# Nanobody design against an Actinomycetota dimethyladenosine transferase

The binder covered a patch where neighbouring strands, their adjoining loops and the C-terminal helix come together, a surface mixing small hydrophobic side chains with charged ones. The target was a dimethyladenosine transferase from Actinomycetota, possibly just one domain of it. All structures and binding outcomes here were computed, and none was checked by experiment.

Target sequence: MAKHRVSRTIVIAAPAPKIFDILADPRRHPEMDGSGSVQGAIEGPGRLGLGSRFGMDMRLGLPYRITNEVVEFEENRLIAWRHKGPHRWRWVLEPLDEHTTKVTETFDYSYAGSFVYQLLGYPARNARGIEETLPRLKKLLES

Starting nanobody: EVQLVESGGGVVQPGGSLRLSCVASRIDISDSLMAWYRQTPGNQRDWLATITDGGTPKYADSVKGRFTVSRDNAKNTVYLQMNSLRPEDTALYYCRDYNRDYWGQGTLVTVSS

Modelled complex:
Amino acid sequence: MAKHRVSRTIVIAAPAPKIFDILADPRRHPEMDGSGSVQGAIEGPGRLGLGSRFGMDMRLGLPYRITNEVVEFEENRLIAWRHKGPHRWRWVLEPLDEHTTKVTETFDYSYAGSFVYQLLGYPARNARGIEETLPRLKKLLES
Amino acid sequence: EVQLVESGGGVVQPGGSLRLSCVASRIDISDSLMAWYRQTPGNQRDWLATITDGGTPKYADSVKGRFTVSRDNAKNTVYLQMNSLRPEDTALYYCRDYNRDYWGQGTLVTVSS
Repeated sequence: MAKHRVSRTIVIAAPAPKIFDILADPRRHPEMDGSGSVQGAIEGPGRLGLGSRFGMDMRLGLPYRITNEVVEFEENRLIAWRHKGPHRWRWVLEPLDEHTTKVTETFDYSYAGSFVYQLLGYPARNARGIEETLPRLKKLLES
Repeated sequence: EVQLVESGGGVVQPGGSLRLSCVASRIDISDSLMAWYRQTPGNQRDWLATITDGGTPKYADSVKGRFTVSRDNAKNTVYLQMNSLRPEDTALYYCRDYNRDYWGQGTLVTVSS
């Protein structure tokens, strides 16, 4: 089976906890979003944990809303969420030292029924979104 | 073959100054986060300073105010200016490219009267 994942990695001159605090705060997500579709958080806890649900205002031509659920969580190391469909958005933080972190964002669609994503061109579109998001996150943390 | 080569180490008296250089070959480090570390026998490498690809420095408390990291991308080089050297600064000094996870061979600094 071909792997159904799109991921990119960047190195950020910031401690993993500071980066994780942005990822775990859905109100900060529009600041880093490279897809252009994330408009703002509309509900959810101030800080995400395993099982947290958070609403997000989106735009893809027209406005719409999604609810995300955190499905993988390890403080300062890993957070993943999903909304409807057989996918996960996953973030992995690997400290290189106390001051610098390797950050990987993955769109994981390796679940049943995910071939529809390939037919609709989502892997290529989401790769471009990740490629824009990671530099924005780097700038936010290094400025 | 990619190499980071440190130079500029030597023997200096307390209160003296040295300037270390880290020259890269076969890669362009202008887009990399670069760092200086040092190591004494029997210990792990200690982080001293980082300089971002945009030129912003950060320092460990133990060297803040005495050491200055800088870069010259035209020369593919990172520098560590060390002032007011102390005997406890005696160590092997390493350059690191975070993006590629490469280390240099180190240059020895000895601070002794």

Numbering runs sequentially along each chain, not by an antibody scheme. On the target, the patch comprised strand residues V11, L96, D97, T100 and K102, loop residues A13, E98 and H99, and helix residues K138 and E142.

In the starting model, binder L33 (CDR1) lay against target V11, I12 and A13. In CDR2, D53 formed a salt bridge with target K138 while sitting near the like charge of E142. In CDR3, R96 hydrogen-bonded to the backbone of target L96, Y98 rested on L96, D97 and T100 and hydrogen-bonded to D97, and N99 touched V11. From the framework, Y37 hydrogen-bonded to target D97 and W47 met H99. Each variant was made from the incumbent, the best design at that point, and compared with it. Mutations always refer to the binder.

Variant 1. With L33A/N99D/R100N, predicted binding came out far weaker than for the incumbent. The variant could not be placed reliably on the target. Alanine removed most of the side chain that had covered target V11, I12 and A13, and aspartate put a charge where N99 had touched the nonpolar V11. Either could have been costly, whereas binder R100 in CDR3 had made no lasting contact. All three mutations were dropped.

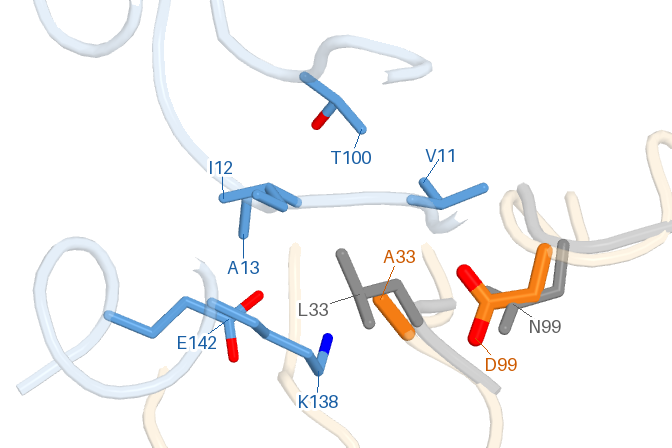
L33A and N99D laid onto the earlier pose near target V11, I12 and A13, with old side chains in gray, new ones in orange and target residues in blue. These views use one predicted model apiece and draw its polar contacts as dashes; only those that persist from model to model count as bonds in the text.

Variant 2. Versus the incumbent, T52A/Y98G/N99S was predicted to bind far worse, and no dependable binding mode emerged. Glycine removed the ring that had spanned target L96, D97 and T100, along with its hydrogen bond to D97, and probably loosened CDR3. That seemed the likeliest cause, though it was not isolated. Binder T52 in CDR2 had only grazed target A13 and E142, and serine shortened the side chain facing V11.

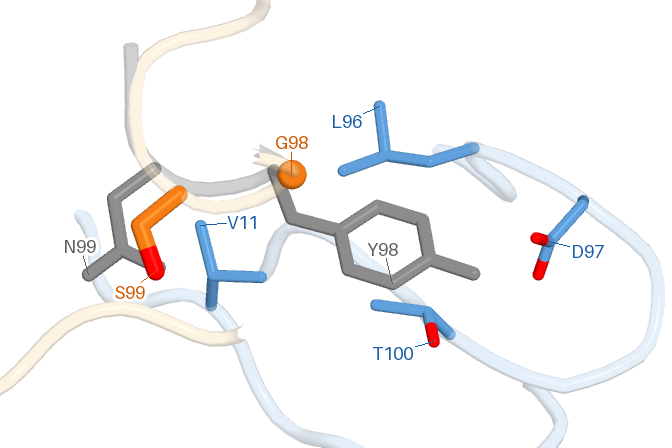
Y98G and N99S laid onto the earlier pose, with target V11, L96, D97 and T100.

Variant 3. For D101E, binding was expected to be stronger than the incumbent's. The aspartate in CDR3 had held no steady contact, but glutamate formed a salt bridge with target K102. The charge was unchanged, so the extra methylene probably gave the carboxylate the reach it needed. This variant became the incumbent.

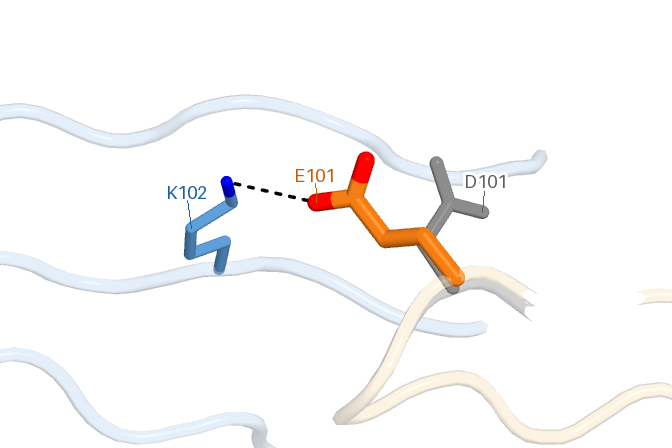
D101E with target K102.

Variant 4. The L33F/K58N/R96S variant showed greatly reduced binding in the prediction, and its position on the target was uncertain. In the new incumbent, binder K58 (CDR2) hydrogen-bonded to the backbone of target A13, and binder R96 both bonded to the L96 backbone and formed a salt bridge with D97. The shorter, neutral replacements were unlikely to reproduce these links, and phenylalanine may have crowded target V11 to A13. The individual effects could not be separated.

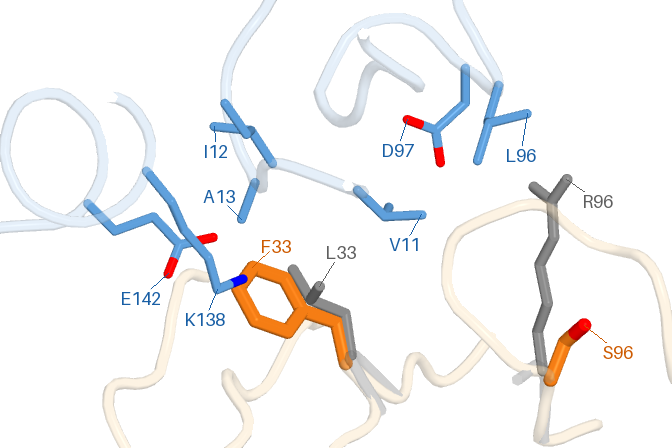
L33F and R96S laid onto the earlier pose, with target V11, I12, A13, L96 and D97.

Variant 5. In silico, D53W/Y98H/N99L lowered affinity sharply, leaving no trustworthy model of the complex. Tryptophan could not replace the salt bridge from binder D53 to target K138. Histidine offered a smaller ring than tyrosine for covering target L96, D97 and T100. Leucine was a reasonable chemical match for target V11, but any benefit would have been hidden by the other mutations.

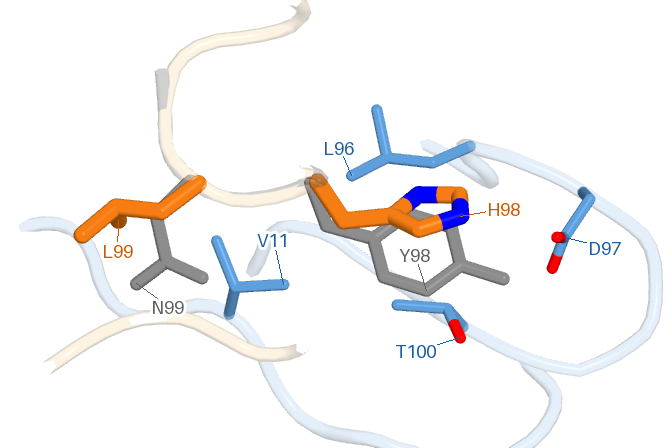
Y98H and N99L laid onto the earlier pose, with target V11, L96, D97 and T100.

Variant 6. After L33W/T50S/T52N, the binder was predicted to hold the target far more loosely than the incumbent did. It settled into no convincing orientation. Tryptophan may have been too bulky for the space leucine filled against target V11 to A13. In CDR2, T50 had only brushed target A13 and T100, while T52 leaned on E142 in the incumbent, so those mutations may also have contributed.

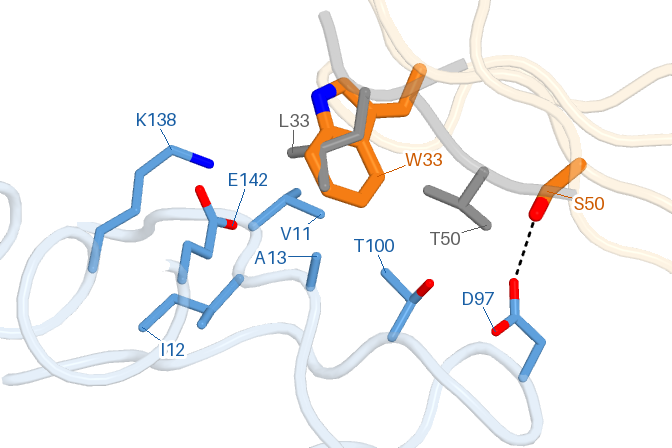
L33W and T50S, with target V11, I12, A13, T100 and the nearby helix residues K138 and E142.

Variant 7. With K58H, computed binding came out weaker than for the incumbent. Lysine had donated a hydrogen bond to the backbone of target A13, whereas the shorter, stiffer histidine only skimmed that residue. Losing the bond plausibly explained the cost in this background, and K58 was kept.

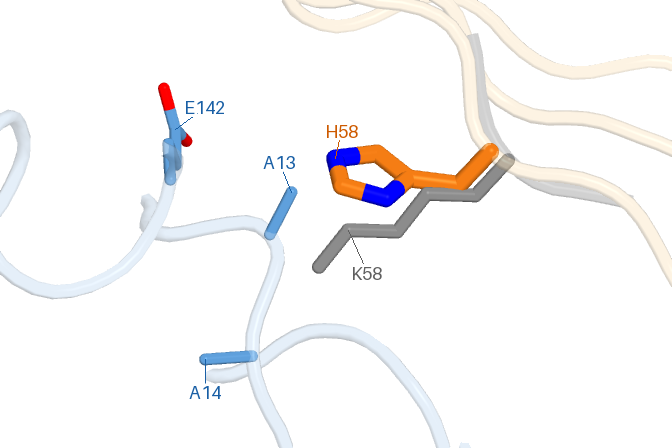
K58H with target A13, A14 and E142.

Variant 8. Versus the incumbent, T56R was predicted to bind about equally well. Threonine in CDR2 had scarcely reached target E142, while arginine hydrogen-bonded to its backbone and lay against S143. The added contacts brought no clear gain, perhaps because an exposed hydrogen bond competes with water and requires a flexible side chain to be held still. The mutation was not adopted.

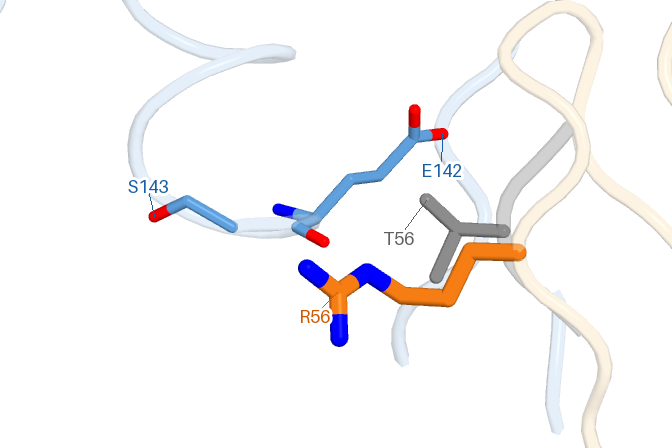
T56R with target E142 and S143.

Variant 9. For D53F/K58N/E101I, expected binding was far weaker than the incumbent's, and the binder could not be located with confidence. Nonpolar side chains replaced the acids that had paired with target K138 and K102, and the lysine that had bonded to the A13 backbone was shortened. Removing these polar anchors together probably accounted for the loss.

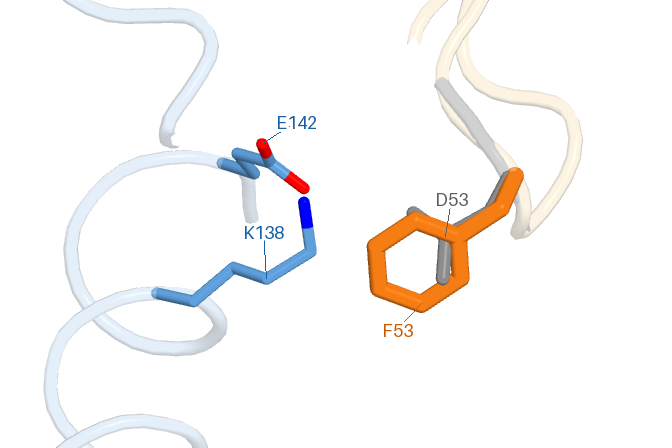
D53F laid onto the earlier pose, with target K138 and E142.

Variant 10. The T52Y variant showed sharply reduced binding in the model, with no reliable placement. Threonine had fitted against target E142, and a large aromatic ring probably could not be accommodated between CDR2 and the helix. As a single mutation, it showed directly that position 52 was sensitive.

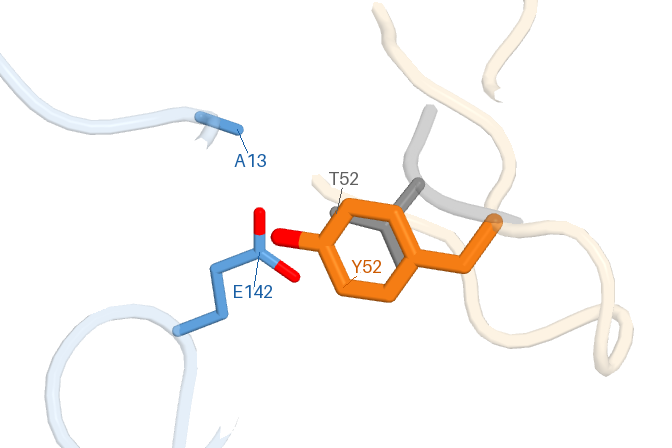
T52Y with target A13 and E142.

Variant 11. In silico, L33I/N99D/E101D lowered affinity by a large margin. Isoleucine still met target V11, I12 and A13, and D99 still touched V11, but shortening E101 broke the salt bridge to target K102. That undid the gain of variant 3. A carboxylate against the nonpolar V11, or the different branching of isoleucine, may have added to the penalty. The D101E design remained the incumbent.

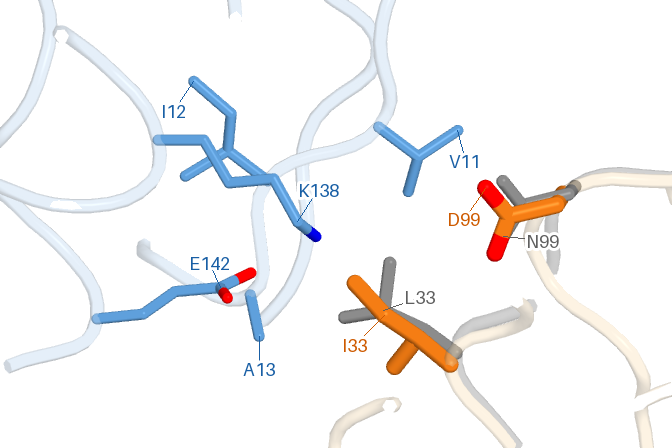
L33I and N99D, with target V11, I12 and A13.

Variant 12. After L33T/T56R/N99V, the binder was predicted to hold the target more tightly than the incumbent did. T33 touched only target V11, V99 gave V11 a nonpolar partner, and R56 again bonded to the E142 backbone. Contacts also shifted elsewhere. Binder Y37 switched its hydrogen bond from target D97 to the L96 backbone, and W47 came to rest against D97 and bond with it. Binder T52 left E142, and K58 lost its bond to A13. Since T56R alone had been neutral, the gain probably needed one or both of the other mutations. All three were carried forward in the new incumbent.

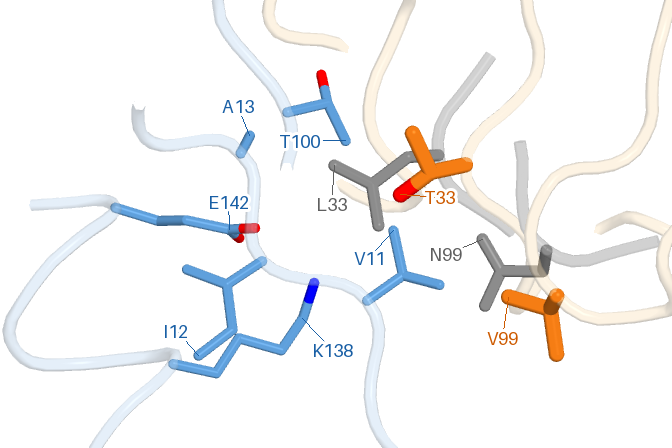
L33T and N99V, with target V11, I12 and A13.

Variant 13. With D53E, predicted binding came out about equal to the incumbent's. Glutamate kept both the salt bridge to target K138 and the unfavourable closeness to E142. Extra length apparently offered nothing where aspartate already reached its partner, and D53 stayed.

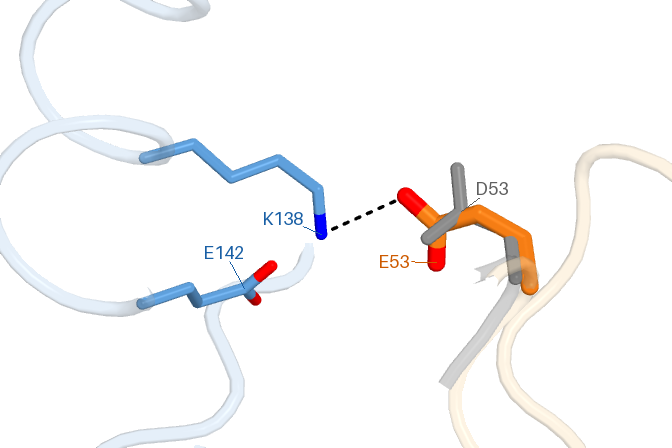
D53E with target K138 and E142.

Variant 14. Versus the incumbent, T33L was predicted to bind worse. Leucine regained contact with target I12 and A13 alongside V11, but binder Y37 returned from the L96 backbone to D97, and W47 lost its hold on D97. This suggested that threonine had helped the framework sit in its new arrangement, and that the arrangement was worth more than the added hydrophobic contact. T33 was retained.

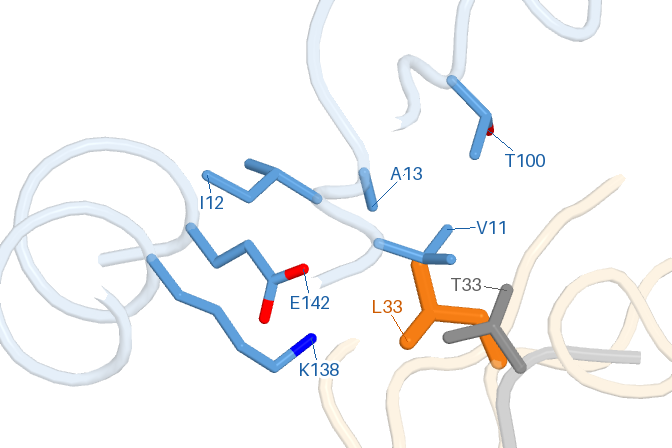
T33L with target V11, I12 and A13.

Variant 15. For T33L/K58H/R100N, binding was expected to be stronger than the incumbent's. Leucine met target V11 and A13 but not I12, and this time binder Y37 and W47 kept their bonds to the L96 backbone and D97. H58 lay against target H99, as K58 had in the incumbent, so there was no longer an A13 bond to lose. Neither R100 nor N100 made lasting contact. Comparison with variant 14 pointed to K58H, R100N or both as the source of the gain, though their own contacts did not explain it. This variant became the incumbent.

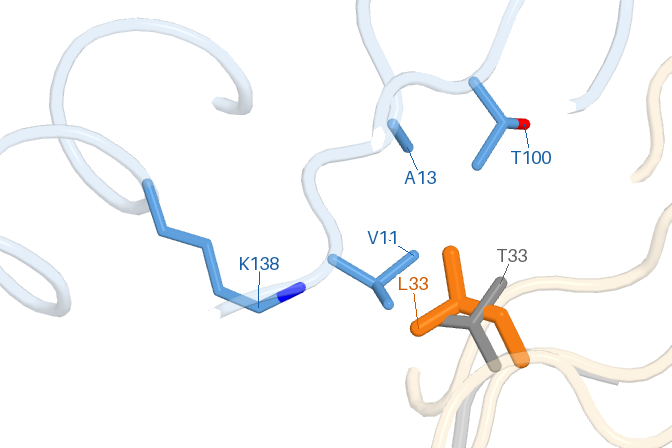
T33L with target V11, A13, T100 and K138.

Variant 15 was the best design overall. It differed from the start by T56R/K58H/N99V/R100N/D101E, had a confidently modelled interface and was predicted to bind far better than the starting nanobody.

Final nanobody: EVQLVESGGGVVQPGGSLRLSCVASRIDISDSLMAWYRQTPGNQRDWLATITDGGRPHYADSVKGRFTVSRDNAKNTVYLQMNSLRPEDTALYYCRDYVNEYWGQGTLVTVSS

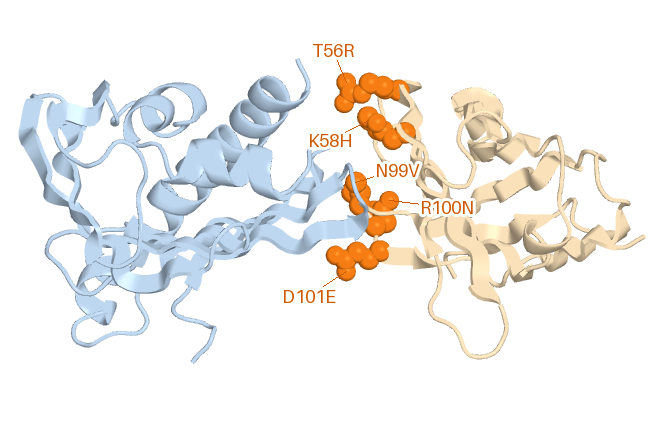
The whole final complex, with the target in pale blue, the binder in pale orange and side chains that differ from the start as orange spheres.

For this target, the predictions favoured a compact, largely nonpolar cover over V11, supplied by binder L33, V99 and Y98. The tyrosine also spanned target L96, D97 and T100. Target D97 was the polar hub, hydrogen-bonded in the final model by binder W47, T50 and Y98, with Y37 bonding to the adjacent L96 backbone. Each flanking target lysine was paired with an acid: K102 called for the reach of glutamate at binder position 101, while K138 accepted aspartate or glutamate at 53. Binder R56 at the E142 backbone was tolerated but gave no predicted gain alone.

The predictions argued most directly against tyrosine at binder position 52 and aspartate at 101. Aromatics at 33 or 53, aspartate at 99 and replacement of R96 or Y98 also fared badly, though only in combinations. Preferences at 33 and 58 depended on the rest of the binder: leucine and histidine each lowered predicted binding when introduced alone, yet both appeared in the best design.